# Antibody Fv substitutions against an actinomycete polyketide cyclase/dehydrase

The target is a polyketide cyclase/dehydrase and lipid transport protein from Actinomycetes.

Target sequence: MRFRDCAVPEGTGLATFRDGSPYLNSSAVEVDLPAGVAVTAPDLARAALARPNLVPERLQPVADALTRVQGVLFKPFGLEPNTSHRKRAMPELATGNRFGPWQVYSVEDGEVVMGDTDPLWDYRVSFLVTGSIARLGVVLRARNKPGEIYYRMMRRMQQRMLRDALERGLQTVAAEAPEAPIADEAR

Starting Fv, numbered sequentially along each chain: VH: QVQLVQSGAEVKKPGSSVKVSCKASGYKMHRFSINWVRQAPGQGLEWMGRIFLLLGSTDYNGKFKGRVTITADKSTSTAYMELSSLRSEDTAVYYCARIDNGIQALAYWGQGTLVTVSS VL: DIVMTQTPLSLPVTPGEPASISCRSSKSLLFPLYPPDLYWYLQKPGQSPQLLIYQYSNRASGVPDRFSGSGSGTDFTLKISRVEAEDVGVYYCAQSLFSIYTFGGGTKVEIK

Predicted starting complex, target first:
Amino acid sequence: MRFRDCAVPEGTGLATFRDGSPYLNSSAVEVDLPAGVAVTAPDLARAALARPNLVPERLQPVADALTRVQGVLFKPFGLEPNTSHRKRAMPELATGNRFGPWQVYSVEDGEVVMGDTDPLWDYRVSFLVTGSIARLGVVLRARNKPGEIYYRMMRRMQQRMLRDALERGLQTVAAEAPEAPIADEAR
Amino acid sequence: QVQLVQSGAEVKKPGSSVKVSCKASGYKMHRFSINWVRQAPGQGLEWMGRIFLLLGSTDYNGKFKGRVTITADKSTSTAYMELSSLRSEDTAVYYCARIDNGIQALAYWGQGTLVTVSS
Amino acid sequence: DIVMTQTPLSLPVTPGEPASISCRSSKSLLFPLYPPDLYWYLQKPGQSPQLLIYQYSNRASGVPDRFSGSGSGTDFTLKISRVEAEDVGVYYCAQSLFSIYTFGGGTKVEIK
């Protein structure tokens, strides 16, 4: 069982965002789930973002400084850093909330759509579970030339980042799952 | 309680292969990645690769250029690391290690297996 | 590939005194909104490595509070506020960006 690059599936909430206007990038990673593994998209989203991933208070100045350095690099293009993540508790994963770093746009058993609009990009990220396939996808629009340039610098790492995030989320779900029914363990 | 128990020390000739085992207990082995790390005498730690059996995914340190193969057997709760085309510089203690829940830290380590490659 | 460089290679200490170990990565480990995947391990003589610090600053379970980690971007530090005899061994920093582990060369802490 292996990770595969794939297109954003048709008929999904992420595909609706993709099709709404021209985009700079639309891509996903998928993996087959073994028999007896039951996971929903909300469970996967919670697990992927539940890492001890809030910036510790004593390091918040460091995170803010990195954001300001990025802002200085792009300030000639009229951009300002996004600092809205500073006080993120992990509230309920629900439409309209922020959960971890992202705004939640929709929550369904088969798909969670999250994302943000920041000075550089307008983007959505989707955790998708369909049958025995789990996917993590992204659709991204650059809001300006600096956003386009920065994305081109980072694009080679994107599929590896998606794979890593999907795999880590599934590791967390698998570690926390109740004991599975007989199918996989009886074999 | 999580426990990783490795196979015993081995003496090998150059050009041969070695397969080290790591028996996991106290958890469902397929639910967590198992990593392999080696340490040459008097030297530091070197990551060799990992397996996450639930997904069948593996990653390897490119330094070994396909000489390392990591497998696992769910039915026996045992992971394996095979290193082929052995050289004298492959003399090392080989460790298996499991990540902790919710973090990627290598929190649980086997006792180590000394592999000596000599003519 | 990310290279982790530790200094010093050897650190003789007097019990009760502070100690400090530096680790530098060849690439930034800081990602927005997430702590870097940087770890500190201690390998006591004749033992397997044991986890001290994860995400560069969080102590693992059972690790005394005399151990602290700090850092940013490419530069990380492990501090021992008051060295005890049981703290001797080789200290390693490590990173796991994209689930690929790279270890520093080690720092041998010994009682002088």

All structures and binding effects described here are computed predictions, not measurements.

1. The first mutant combines heavy-chain R50→L + light-chain L30→M, in CDR-H2 and CDR-L1. The starting Fv, which serves as the template, cannot be placed reliably on the target, so neither original residue has assignable contacts. The pair is predicted to impair binding and is dropped. The mutant also lacks a dependable pose, leaving the result unexplained.

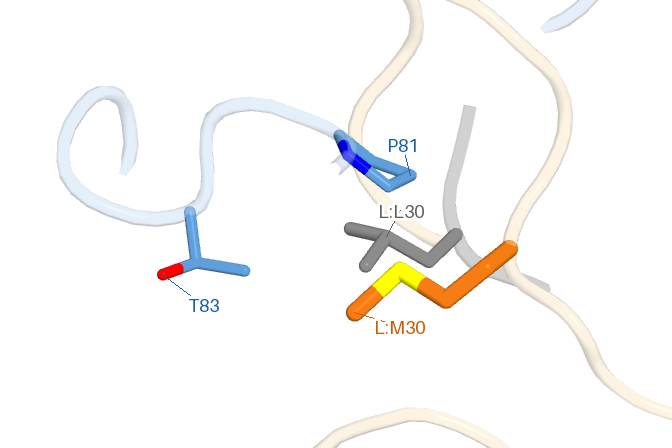
Light-chain L30→M is overlaid near target P81 and T83, with the old side chain gray, the new one orange and target residues blue. Only one of the repeated predictions is pictured each time, with dashes for its possible hydrogen bonds; the text goes by what most predictions agree on, which may be fewer bonds.

2. Light-chain D37→S + Y54→V replaces an acid in CDR-L1 and an aromatic framework residue, both without defined partners. This mutant comes out behind in the prediction, and the template stands. Its placement remains uncertain, so no contact accounts for the decline.

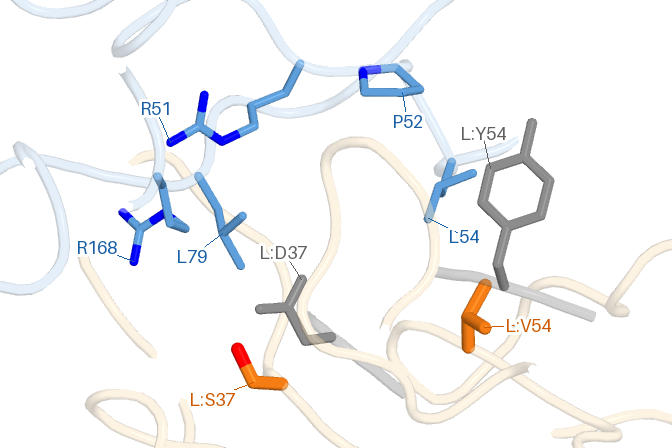
Light-chain D37→S + Y54→V is shown with target R51, P52, L54, L79 and R168.

3. Heavy-chain R31→G + L54→P removes a basic side chain from CDR-H1 and constrains the CDR-H2 backbone, again where contacts are unknown. The predicted effect is negative, and neither substitution is kept. No reliable complex emerges to suggest a cause.

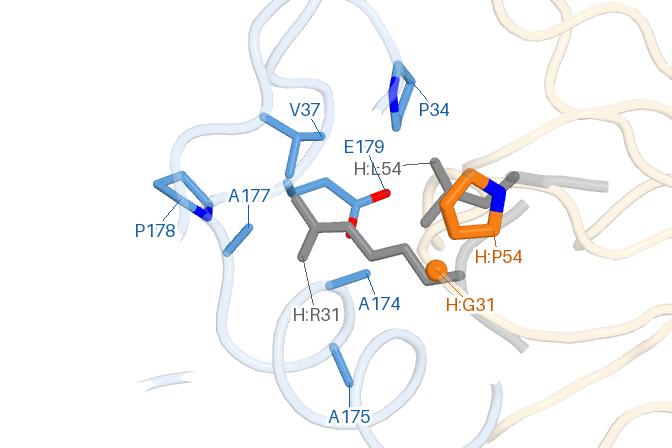
Heavy-chain R31→G + L54→P is shown with target P34, A174, A175 and E179.

4. Heavy-chain G102→K + light-chain P32→F enlarges two residues with no established contacts, in CDR-H3 and CDR-L1. The mutant is predicted to boost binding greatly and becomes the template. The Fv now has a defined pose, with light-chain F32 against target W121 and M161, while heavy-chain K102 has no lasting partner. An aromatic ring reaching hydrophobic surface is the likelier cause, although neither substitution is tested alone.

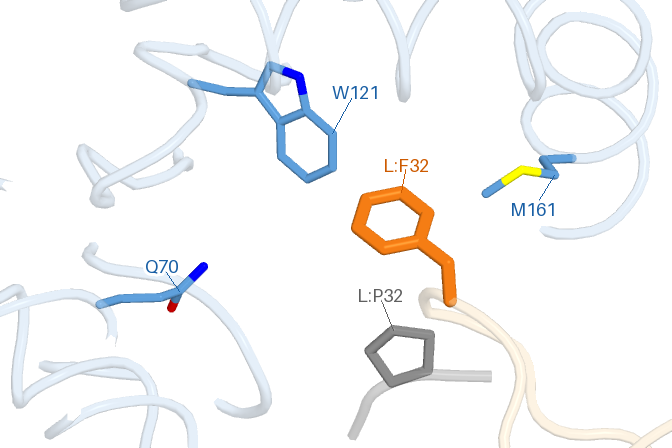
Light-chain P32→F is shown with target Q70, W121 and M161.

5. Light-chain F31→G + L33→F + Y34→A reworks CDR-L1. In the template, F31 rests on target M154, L33 on target W102 and M161, and Y34 on target D164, with a hydrogen bond to the target A165 backbone. The mutant is far inferior by the score and is discarded. The defined pose disappears. Losing the light-chain F31 ring for a flexible glycine may unsettle the loop, but the three effects cannot be separated.

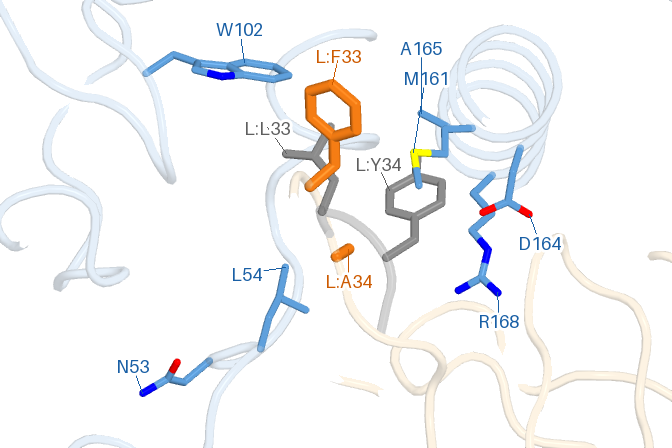
Light-chain L33→F + Y34→A is shown with target W102, M161, D164 and A165.

6. In heavy-chain Y27→F + G56→D, the CDR-H1 tyrosine has no persistent contact, and the CDR-H2 glycine only grazes target M1 and R2. The pair is predicted to improve binding and is carried forward. Contacts at both positions stay much the same, but the pose shifts: light-chain Y56 meets target L54, and light-chain I100 leaves target R160. An acid near target R2 may be electrostatically favorable, though the direct contacts do not explain the gain.

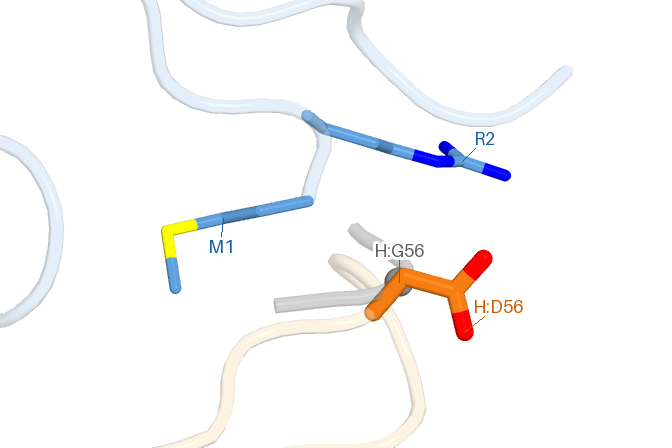
Heavy-chain G56→D is shown with target M1 and R2.

7. Heavy-chain K28→G + light-chain F98→K alters CDR-H1 and CDR-L3. The original lysine forms a salt bridge with target E179. The phenylalanine lies against target M157, R160, M161 and D164, and its backbone hydrogen-bonds to R160. The mutant is predicted to diminish binding sharply and is set aside. It has no reliable pose, plausibly because lysine suits a patch of methionines and arginine poorly. Removing the salt bridge may also contribute.

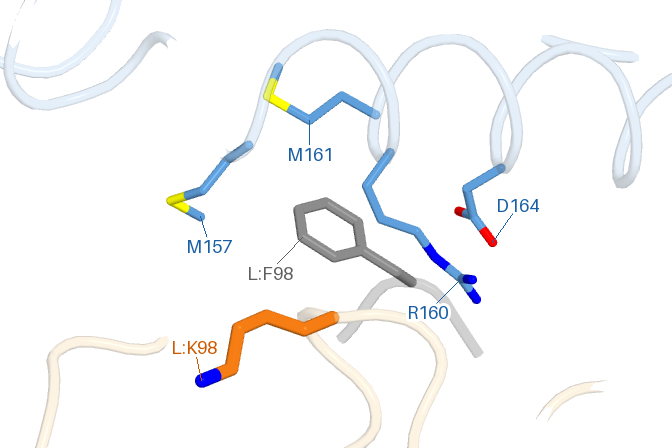
Light-chain F98→K is overlaid on the template's pose beside target M157, R160, M161 and D164.

8. Next comes heavy-chain D59→A + light-chain Y34→K. The CDR-H2 aspartate pairs with target R160 while lying near the like-charged target E167. The CDR-L1 tyrosine contacts target R168 and hydrogen-bonds to the target A48 backbone. The predicted effect is negative, so the template is unchanged. In a shifted pose, the alanine has no steady partner, and the lysine still touches target R168 but brings its charge close to both that residue and target R51. Repulsion and the lost salt bridge are both plausible costs.

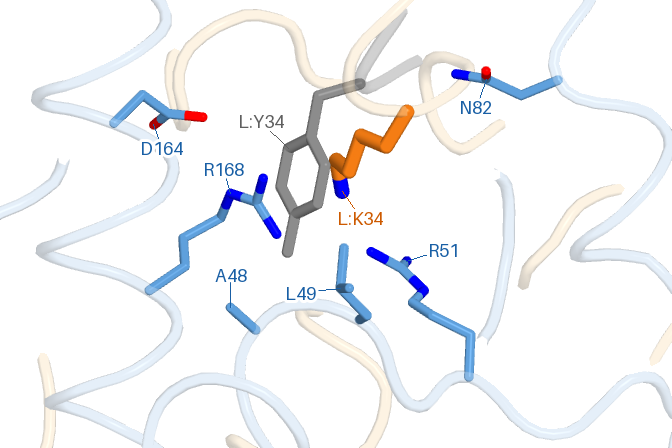
Light-chain Y34→K is shown with target A48, R51 and R168.

9. Heavy-chain R31→K + heavy-chain N101→P + light-chain Y34→G spans CDR-H1, CDR-H3 and CDR-L1. All three original residues hydrogen-bond to the target backbone: the arginine at A174, A177 and P178, the asparagine at Q171, and the tyrosine at A48. The mutant comes out ahead in the prediction and becomes the template. The lysine keeps the bond to target A174, the proline rests on target Q171, and the glycine merely brushes target E80. As the Fv moves, heavy-chain L55 reaches target E167, light-chain L30 meets target F74, and light-chain L29 pairs backbones with target N82. This repositioning may outweigh the lost bonds, but no single substitution can be credited.

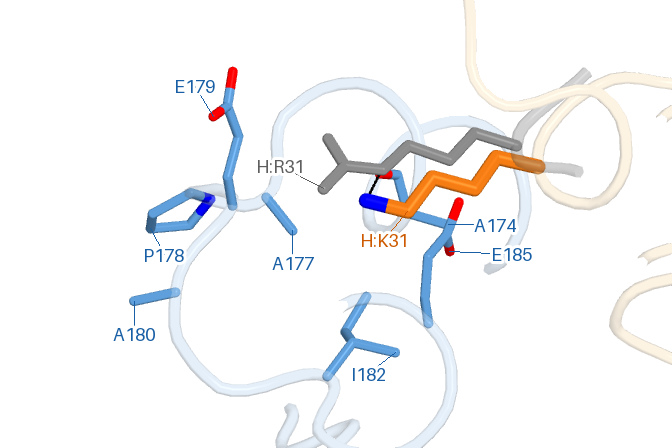
Heavy-chain R31→K is shown with target A174, A177, P178 and E179.

10. Heavy-chain R50→S + light-chain F31→N puts smaller polar residues into CDR-H2 and CDR-L1. The arginine forms a salt bridge with target E167, close to the like-charged target R160. The phenylalanine covers target E80, P81, N82 and H85 and pairs backbones with E80. The mutant is inferior by the score and is not retained. The serine makes no stable contact, the asparagine only skims target R51 and R168, and heavy-chain F52 and L55 slip off target E167. Both the ion pair and the aromatic packing may matter.

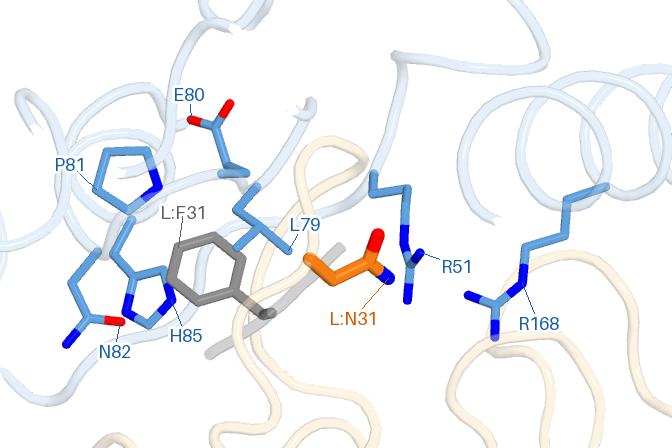
Light-chain F31→N is shown with target R51, E80, P81, N82, H85 and R168.

11. Light-chain P36→T + Y56→I changes two residues facing one target loop. The CDR-L1 proline lightly touches target N82 and H85, while the CDR-L2 tyrosine lies against H85 and hydrogen-bonds to its backbone. The pair is predicted to impair binding and is dropped. Neither replacement holds a contact, and light-chain L30 leaves target F74 and L79. Isoleucine lacks tyrosine's reach and hydroxyl, and the proline may help shape CDR-L1.

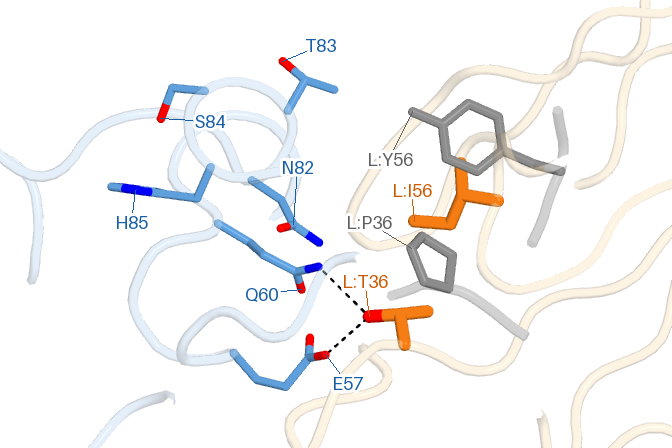
Light-chain P36→T + Y56→I is shown with target N82, T83, S84 and H85.

12. Heavy-chain F52→A + heavy-chain P101→A + light-chain L30→I alters three packing residues. The CDR-H2 phenylalanine contacts target E167 and Q171, the CDR-H3 proline target Q171, and the CDR-L1 leucine target F74 and L79. This mutant comes out behind in the prediction, and the template stays. Both alanines scarcely reach the target helix, and the isoleucine moves to target N82 and T83. Thinner helix packing and departure from a hydrophobic patch are the probable costs.

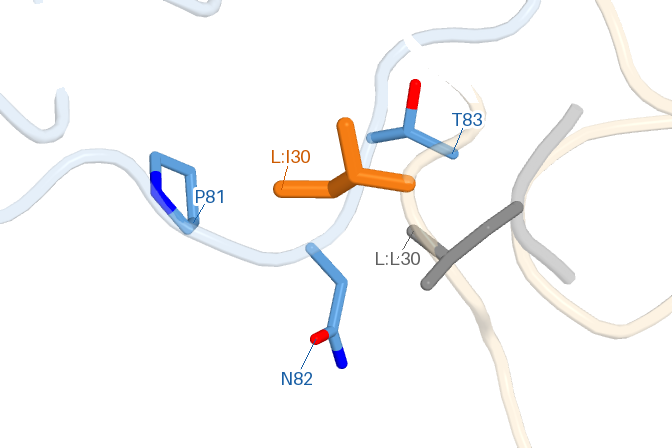
Light-chain L30→I is overlaid near target P81, N82 and T83.

13. Light-chain L30→Y + S99→D replaces the same leucine on target F74 and L79, together with a CDR-L3 serine that has no regular partner. The predicted effect is strongly negative, and both are discarded. The tyrosine only grazes target Q70. The aspartate gains a salt bridge with target R168 but sits near the acidic target D164 and E167, and CDR-L1 loses its backbone bonds to target E80 and N82. A poorly fitting ring and charge repulsion may act together.

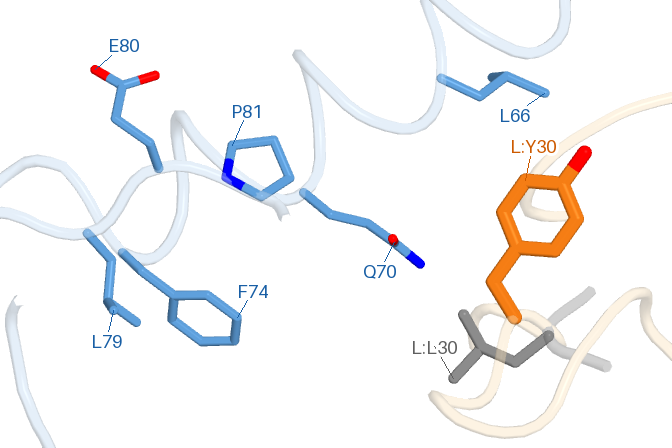
Light-chain L30→Y is shown with target Q70, F74 and L79.

14. Heavy-chain F52→L + light-chain L33→F exchanges hydrophobic residues in CDR-H2 and CDR-L1. Heavy-chain F52 rests on target E167 and Q171. Light-chain L33 contacts target L49, G78, P101, W102 and A165, with backbone bonds to target G78 and R168. The mutant is predicted to improve binding and is adopted. Heavy-chain L52 preserves both helix contacts, suggesting that moderate bulk suffices. Light-chain F33 lies against target E80, M90, G100 and P101, its backbone bonding to target G78 and R51. Heavy-chain D59 also gains a salt bridge with target R163. The ring's new packing may drive the gain, though it is not tested alone.

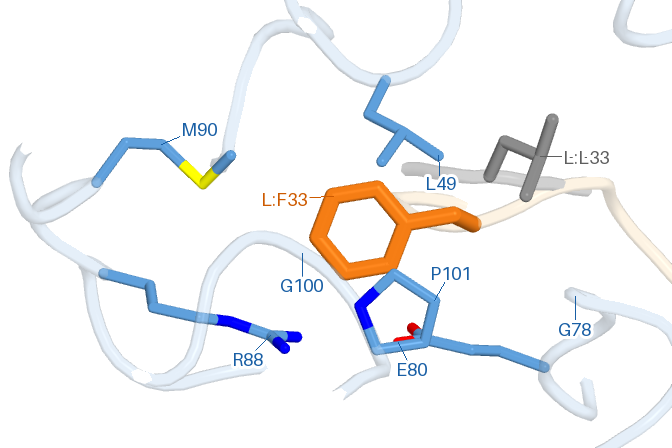
Light-chain L33→F is shown with target G78, E80, M90, G100 and P101.

Mutant 14 is the best design overall, with a confidently modelled interface and predicted binding far above that of the starting Fv. It carries heavy-chain Y27→F + R31→K + F52→L + G56→D + N101→P + G102→K and light-chain P32→F + L33→F + Y34→G.

Final sequence: VH: QVQLVQSGAEVKKPGSSVKVSCKASGFKMHKFSINWVRQAPGQGLEWMGRILLLLDSTDYNGKFKGRVTITADKSTSTAYMELSSLRSEDTAVYYCARIDPKIQALAYWGQGTLVTVSS VL: DIVMTQTPLSLPVTPGEPASISCRSSKSLLFFFGPPDLYWYLQKPGQSPQLLIYQYSNRASGVPDRFSGSGSGTDFTLKISRVEAEDVGVYYCAQSLFSIYTFGGGTKVEIK

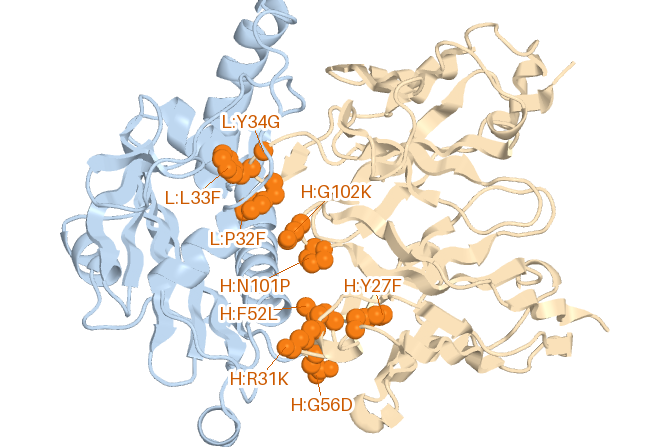
The final complex is shown with the target pale blue, the Fv pale orange and side chains that differ from the start as orange spheres.

In the light chain, the predictions favor a hydrophobic, aromatic CDR-L1. Leucine at position 30 covers target F74 and L79, while phenylalanines at 31 to 33 engage target N82, L49, R168 and the surface around M90 and P101, supported by backbone hydrogen bonds. Light-chain F98 supplies a ring for target M157 and M161, D37 an acid for target R51, and Y56 a hydrogen bond to target S84.

In the heavy chain, they favor complementary charges along the target helix, with R50 facing target E167 and D59 facing target R160 and R163. Heavy-chain L52, L54, L55 and P101 add nonpolar packing from target E167 to A174, and heavy-chain K31 bonds to the target A174 backbone.

Because every mutant combines substitutions, the features to avoid are inferences. The predictions disfavor replacing light-chain L30, removing the rings at light-chain 31, 56 or 98, and trimming heavy-chain 50, 52 or 59 to small residues. They also disfavor lysine at light-chain 34 or 98, near target arginines, and an acid at light-chain 99, beside target D164 and E167.